Client: The target is the Activator of Hsp90 ATPase homologue 1/2-like C-terminal domain-containing protein from Galactobacter.

Target sequence: MSATLPANEIPDDADALRVRAVLSAPVERVWDFVTEPGWFINDGQWRDHRVETPSPGRHLVIDPVYGEFEFDDVEVVPLVRYVSKGAHTGGDTAAPATITSFELTEVEGGTELIITETGFAGLGLGEAETRAAIDANVEAWILELRLAAEALAGPA

Starting nanobody: DVQLVESGGGSVQAGGSLRLSCAASGRTDGYNYMAWFRQAPGKEREFVVAINRNSGRASYADSVKGRFTISVDNAKDTVYLQMNSLKPEDTAVYYCAAASLRFFGNPEKWYWGLGTQVTVSS

Predicted starting complex, target first:
Amino acid sequence: MSATLPANEIPDDADALRVRAVLSAPVERVWDFVTEPGWFINDGQWRDHRVETPSPGRHLVIDPVYGEFEFDDVEVVPLVRYVSKGAHTGGDTAAPATITSFELTEVEGGTELIITETGFAGLGLGEAETRAAIDANVEAWILELRLAAEALAGPA
Amino acid sequence: DVQLVESGGGSVQAGGSLRLSCAASGRTDGYNYMAWFRQAPGKEREFVVAINRNSGRASYADSVKGRFTISVDNAKDTVYLQMNSLKPEDTAVYYCAAASLRFFGNPEKWYWGLGTQVTVSS
Repeated sequence: MSATLPANEIPDDADALRVRAVLSAPVERVWDFVTEPGWFINDGQWRDHRVETPSPGRHLVIDPVYGEFEFDDVEVVPLVRYVSKGAHTGGDTAAPATITSFELTEVEGGTELIITETGFAGLGLGEAETRAAIDANVEAWILELRLAAEALAGPA
Repeated sequence: DVQLVESGGGSVQAGGSLRLSCAASGRTDGYNYMAWFRQAPGKEREFVVAINRNSGRASYADSVKGRFTISVDNAKDTVYLQMNSLKPEDTAVYYCAAASLRFFGNPEKWYWGLGTQVTVSS
């Protein structure tokens, strides 16, 4: 990361987080990256996953250590916005999950990626635990953005 | 895998203090978030506090804010919970937990210790 690090753009008392970064890659390349299911399922370093798509818009990410994560596409506007609900852990699509939006904008020097995650209050957590979950996911998205920036740096 | 071992539990009178420890072993790289939960008999497990191990930022449940302090010793991979001004309602088994991935709202993906008993008598 160079001079500016991402930070949460939404007040701490909201049921949401938002972070952003400019990635040094064309919008098409960033789109392919952020629409790969499970690209953000990492434990501080890059992890490879097996991905299955049992039906349109439903994706199963299979990690040999952490198990299975299920995601549903909520909205797909090519090259502009991808909205996903997940992970539905334990293979249970009825399990509560947050909703994550990836928004792309072409800018000087690359692509701006805005990540918004909402719906933490619906997870069945108490108020303080919800605040802790939001804080934890802000830190996690910052790390995931660093990994994405590293992966997307340089020619395709 | 991560293994978590709690210690420091015991019995104390109301107003007293205890310090819990949670020692992590195994692969502790790649996760930054650790938490304490507690469970009293007949009640659901309750969030107490969580800390980011790198930044030191902590989020406390309102019921313990101002009385409990979490800290970390990264050289020992150990997290501490200093519990002051203890009340009978703090009586519970205290569990240490660690999240290795981005939070997904399901603790089944977390690592958990076996717990340590804290008893506060009036």

Consultant: However plausible, the structures and binding effects discussed here are predicted, not measured.

Client: Numbering sequentially along each chain, round one changes the binder's Y to F at position 33 and L to E at 101. What do the original residues touch, and what happens?

Consultant: Y33 rests on target A132 and A136, and L101 on target I41, N42, D43, Y66 and F69. The variant ranks far worse, with no reliable pose. Placing glutamate in a partly hydrophobic site beside an aspartate may be costly.

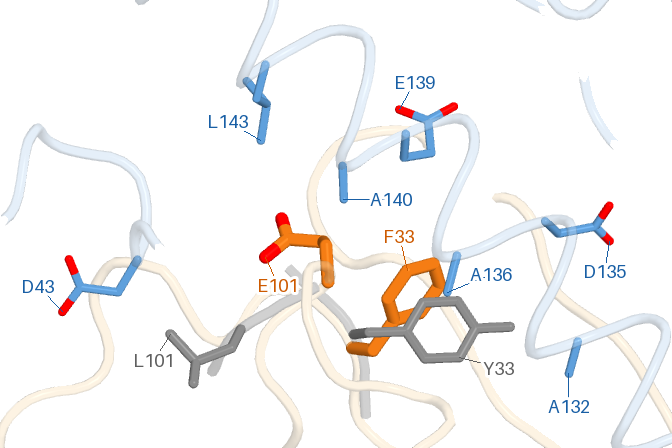
Binder L to E at 101 and Y to F at 33, overlaid on the earlier pose near target D43, A132 and A136, with old side chains gray, new ones orange and target residues blue. These views use one predicted model apiece and draw its polar contacts as dashes; only those that persist from model to model count as bonds in the text.

Client: What about R to S at position 57 with R to G at 102?

Consultant: R57 forms salt bridges with target D12 and D135; R102 pairs with target E117 and lies against F40, A140 and W141. The modelled interface deteriorates sharply, leaving the pose uncertain. Glycine presumably leaves the pocket around 102 empty, though neither mutation is isolated.

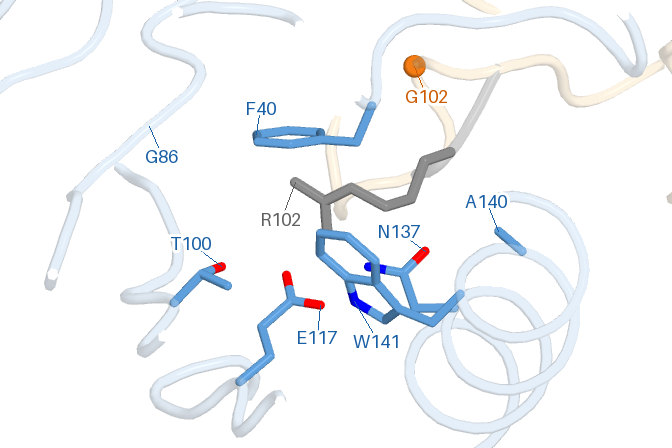
R to G at 102, overlaid on the earlier pose near target F40, E117 and W141.

Client: And G to R at position 30 with K to V at 109?

Consultant: G30 grazes target D43 and G44. K109 hydrogen-bonds to the target backbone at Y66 and E68 and leans on F69 and T89. This ranks much worse. Neither replacement holds a contact, and the binder shifts, perhaps because its CDR3 loop loses support.

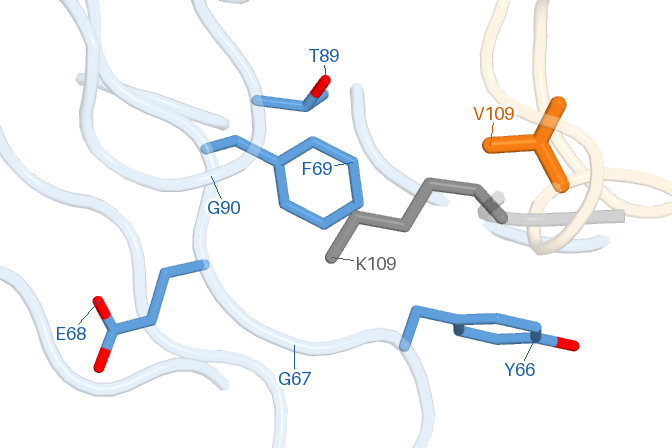
K to V at 109, near target Y66, F69 and T89.

Client: Round four has G to K at position 30 and R to V at 102.

Consultant: Again G30 brushes target D43 and G44, while R102 reaches target F40, E117 and W141. The result ranks far worse, without a dependable pose. Valine may be too short for that pocket.

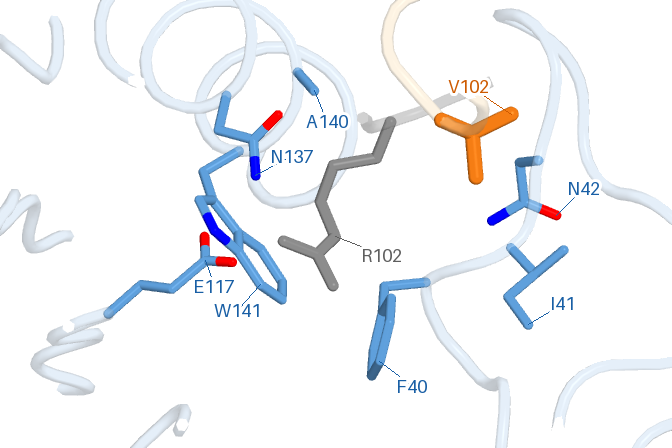
R to V at 102, near target F40, E117 and W141.

Client: How about S to R at position 100 and F to L at 104?

Consultant: S100 touches target Y66, and F104 target F69 and A87. The modelled interface deteriorates greatly. No trustworthy pose emerges, so contacts cannot show which mutation is responsible.

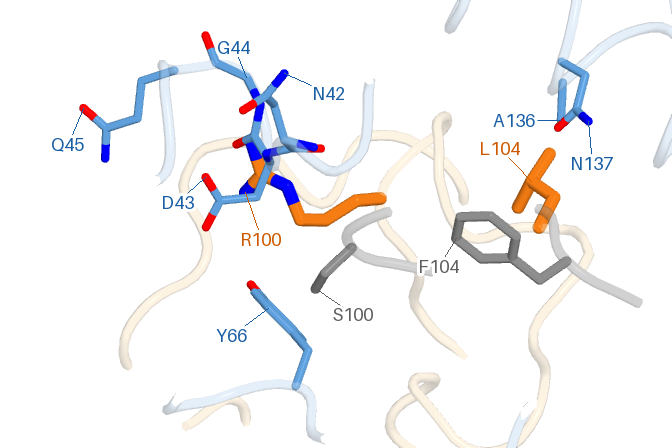
S to R at 100 and F to L at 104, overlaid on the earlier pose near target D43, Y66 and N137.

Client: Next, A to G at position 50 with S to Y at 100?

Consultant: A50 only skims target A132; S100 sits against target Y66. This pair ranks worse. The tyrosine meets target N42 and Y66 and hydrogen-bonds to the N42 backbone, but binder L101 loses target I41 and Y66. The ring may crowd out its neighbour.

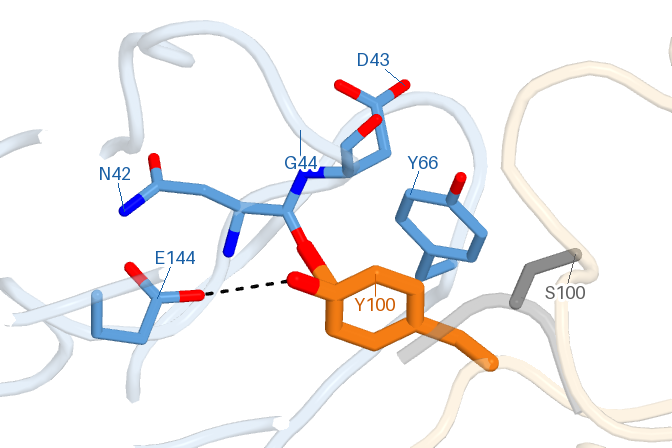
S to Y at 100, near target N42 and Y66.

Client: What of S to T at position 59 and S to D at 100?

Consultant: These serines contact target A132 and Y66, respectively. The variant ranks far worse and has no convincing placement. Aspartate near target D43 could be repelled, but that is conjecture.

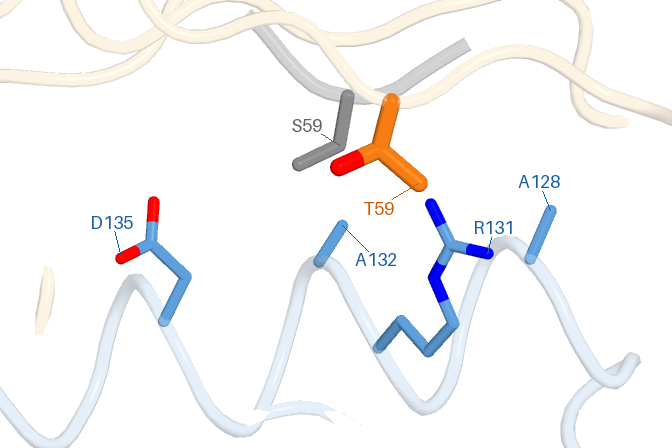
S to T at 59, near target R131 and A132.

Client: Round eight brings G to A at position 105 and W to R at 110.

Consultant: G105 grazes target L123, and W110 has no consistent partner. The modelled interface improves, making this the reference. R110 forms a salt bridge with target E129, while A105 lightly touches target L123, L125 and A133. The pose also shifts, bringing binder L101 onto target A136. The charge pair plausibly helps, although alanine could also contribute by restricting the loop's shape.

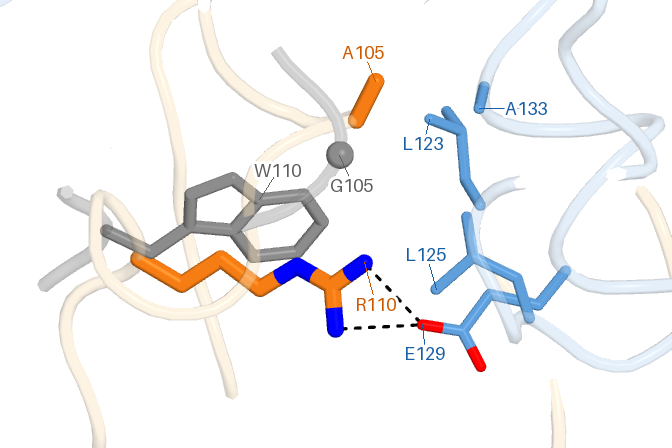
G to A at 105 and W to R at 110, near target L123, L125 and E129.

Client: From there, Y to W at position 31 and K to M at 109?

Consultant: Y31 leans on target Y66; K109 bonds to that residue's backbone and lies along target F69 and T89. The pair ranks far worse. W31 finds no stable partner, and M109 merely brushes target Y66 and F69. Looser packing at 109 is one possible cause.

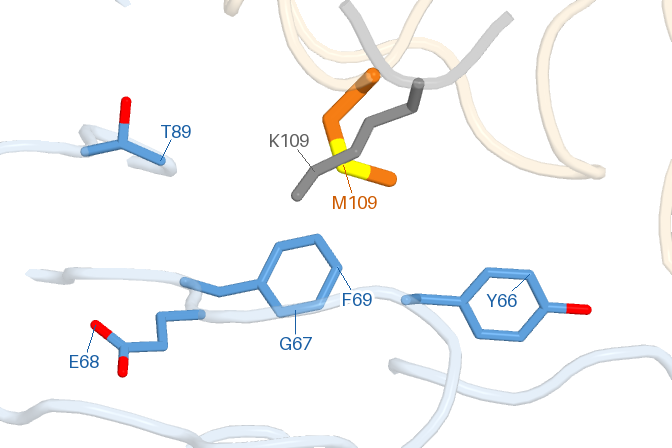
K to M at 109, near target Y66, F69 and T89.

Client: And Y to R at position 33 with K to L at 109?

Consultant: Y33 covers target A132 and A136, hydrogen-bonding to D135 and the A132 backbone; K109 meets target Y66, F69 and T89. The ranking is essentially unchanged, so the reference stays. R33 keeps the backbone bond and the A136 contact, and L109 still rests on F69. Covering that ring may matter more than lysine's charge.

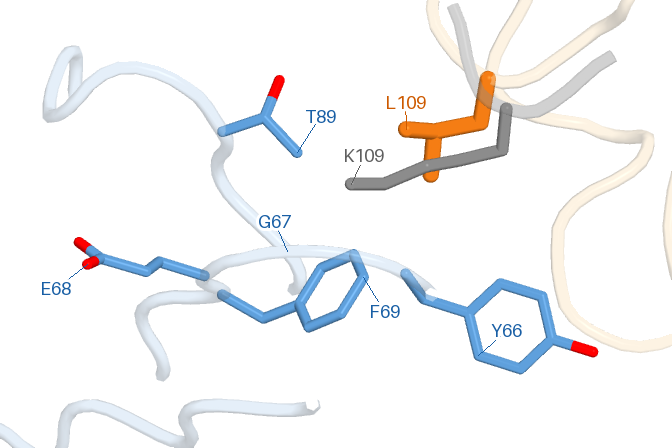
K to L at 109, near target Y66 and F69.

Client: What follows from Y to R at position 31 and R to S at 57?

Consultant: Y31 contacts target Y66, and R57 has a salt bridge to target D135. This ranks better and becomes the reference. Yet R31 has no lasting contact, and S57 hardly reaches D135. The contacts do not explain the gain, but both old interactions appear dispensable.

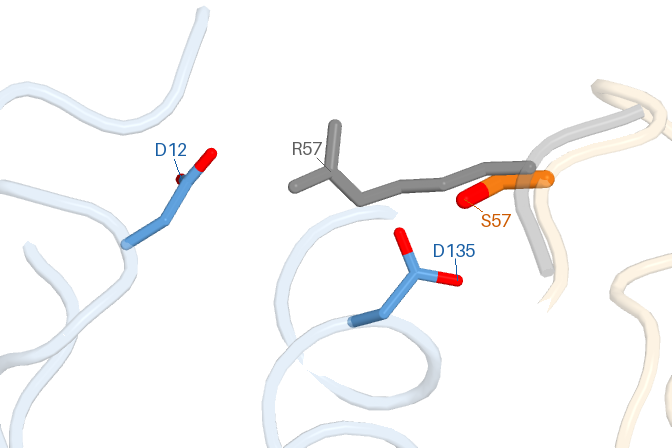
R to S at 57, near target D12 and D135.

Client: Round twelve pairs N to F at position 52 with F to L at 103.

Consultant: N52 skims target D135 and E139, while F103 now nestles against target I41, Y66 and F69. The modelled interface deteriorates severely. F52 lies on target E139 and L143, and L103 keeps the two aromatic partners but loses I41. Underfilling that patch or covering a carboxylate with a nonpolar ring could each hurt.

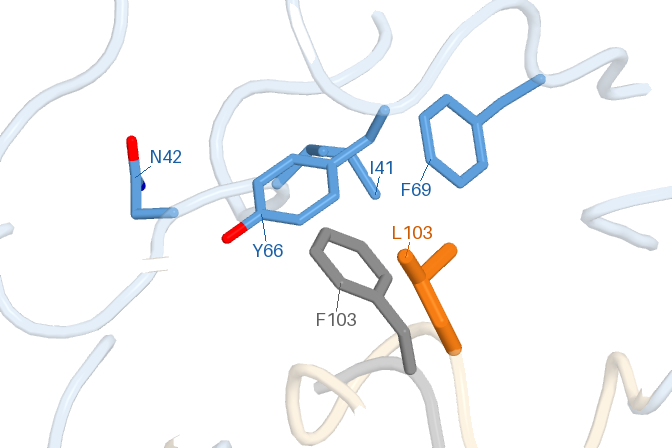
F to L at 103, near target I41, Y66 and F69.

Client: How do Y to V at position 33 and N to S at 52 fare?

Consultant: Y33 engages target A132, D135 and A136; N52 only brushes target D135 and E139. The modelled interface improves, and both mutations join the reference. V33 just reaches A136, while binder S52 and S55 gain hydrogen bonds to E139. Binder R102 trades its bond to the target's F40 backbone for one to N137. Smaller side chains may let CDR2 settle against the target helix.

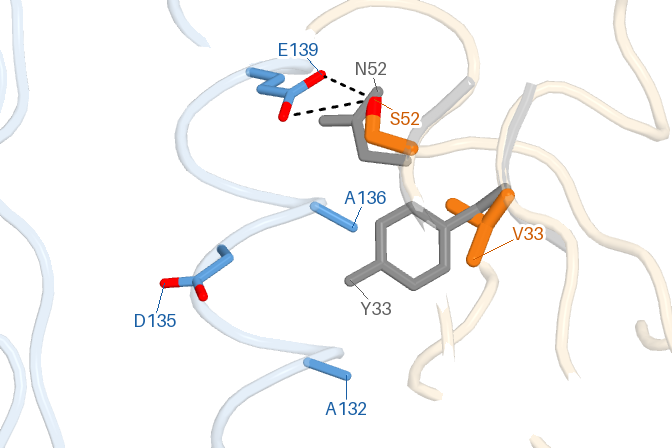
Y to V at 33 and N to S at 52, near target A136 and E139.

Client: Then S to A at position 59 and F to R at 104?

Consultant: S59 touches target A132, and F104 now spans target E129, A132 and A133. The variant ranks much worse. A59 keeps its contact and R104 lies over target A132, A133 and A136, but binder R102 and N106 lose hydrogen bonds. An alanine-rich surface probably offers little to compensate a buried charge.

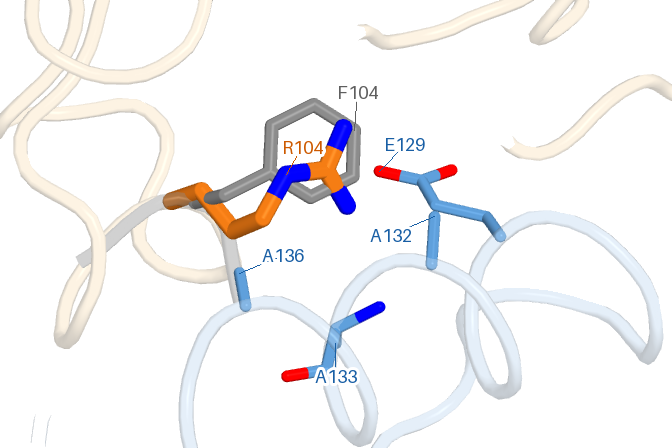
F to R at 104, near target E129, A132 and A133.

Client: What about L to F at position 101 with K to Y at 109?

Consultant: L101 sits on target A136, E139 and A140, and K109 holds target Y66 and F69. Here the modelled interface deteriorates drastically. In a shifted pose, F101 moves onto Y66 and F69, and Y109 scarcely reaches target E129. The larger rings may not fit the loop's previous arrangement.

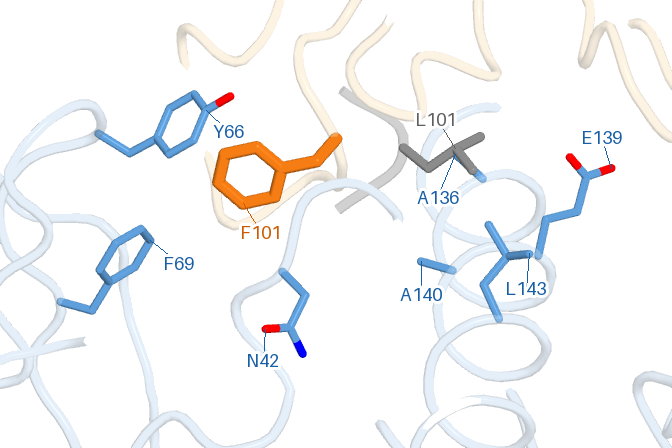
L to F at 101, near target Y66, F69, A136 and A140.

Client: Round sixteen has R to F at position 102 and P to F at 107.

Consultant: R102 contacts target H88, A140 and W141 and hydrogen-bonds to N137; P107 rests on target L125. This ranks worse. F102 packs among target F40, N137, A140, W141 and E144, while F107 has no regular partner. Packing may not replace arginine's hydrogen bond, or the loop may miss proline's rigidity.

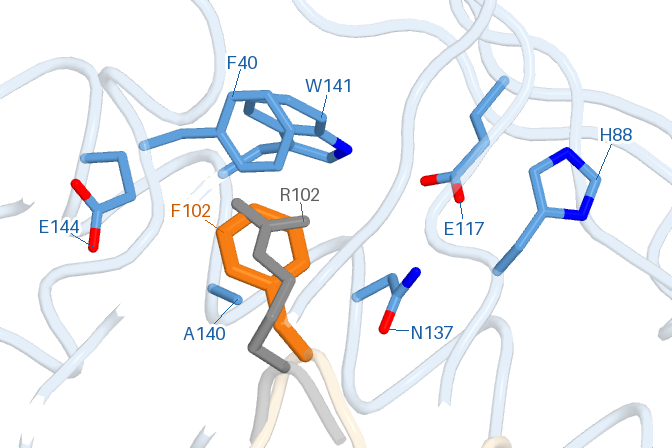
R to F at 102, near target F40, N137 and W141.

Client: And D to S at position 29 with F to W at 103?

Consultant: D29 bonds to target Y66 and touches the like-charged D43; F103 covers target I41, Y66 and F69. The modelled interface holds about level, and the reference is retained. S29 hydrogen-bonds to D43 and W103 adds target A87, but hydrogen bonds lost by binder R102 and N106 may offset those gains.

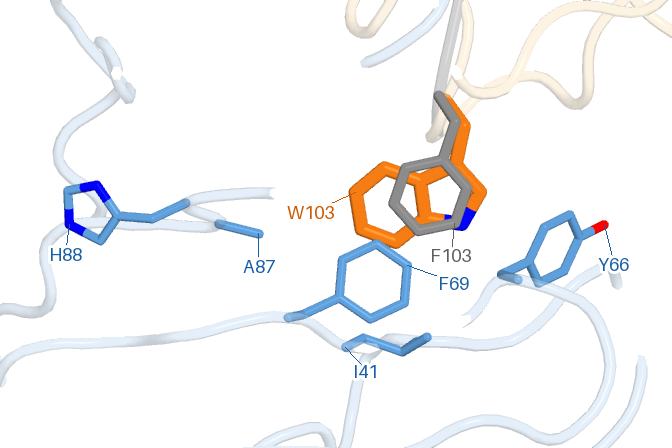
F to W at 103, near target I41, Y66, F69 and A87.

Client: What happens with N to H at position 54 and K to W at 109?

Consultant: N54 hydrogen-bonds to target E139, and K109 engages target Y66 and F69. The pair ranks far worse. H54 contacts target E139 and I142, W109 bonds to target E129, and the pose moves, pulling binder L101 off its helix contacts. Losing the hold on F69 may again unsettle CDR3.

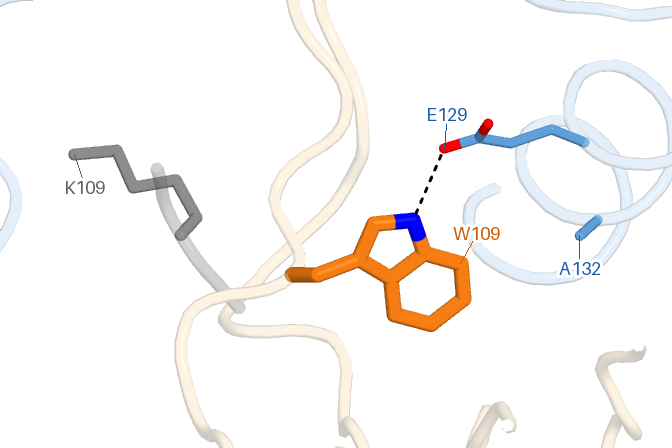
K to W at 109 near target E129 and A132, with the old binder overlaid on the new pose.

Client: Which design is best overall?

Consultant: The reference from round thirteen, which ranks far better than the start and has a confidently predicted interface. It carries Y to R at 31, Y to V at 33, N to S at 52, R to S at 57, G to A at 105 and W to R at 110.

Final sequence: DVQLVESGGGSVQAGGSLRLSCAASGRTDGRNVMAWFRQAPGKEREFVVAISRNSGSASYADSVKGRFTISVDNAKDTVYLQMNSLKPEDTAVYYCAAASLRFFANPEKRYWGLGTQVTVSS

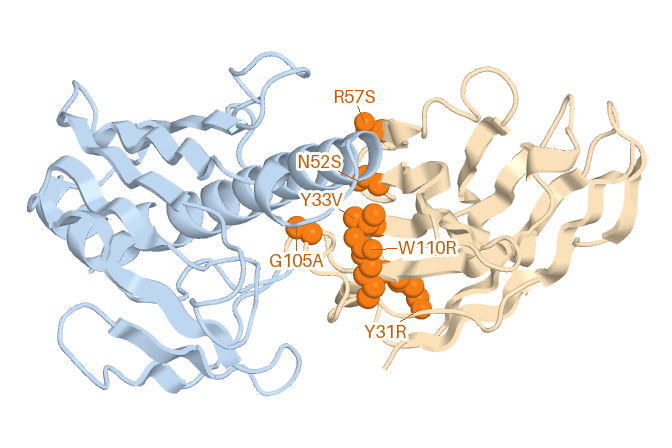
The whole final complex, with the target pale blue, the binder pale orange and side chains that differ from the start as orange spheres.

Client: So what does this target want from a binder?

Consultant: The predictions favor an interface carried by CDR3. Binder L101 and F104 lay hydrophobic side chains on the target's alanine-rich helix, and an aromatic at 103 covers target I41, Y66 and F69. Arginine at 102 combines packing against target W141 with a hydrogen bond to N137. Position 109 seems to need contact with target F69, which lysine and leucine provide.

Around that core, the models favor arginine at 110 opposite target E129, beside the binder's framework F37 and F47. They also favor small polar residues at 52, 54 and 55 facing target E139, with a compact valine at 33.

They argue against shortening 102, putting glutamate at 101 or arginine at 104, replacing serine at 100 with something bulky or charged, and placing aromatics at 109. Because the mutations all come in pairs, each single-position preference remains an inference.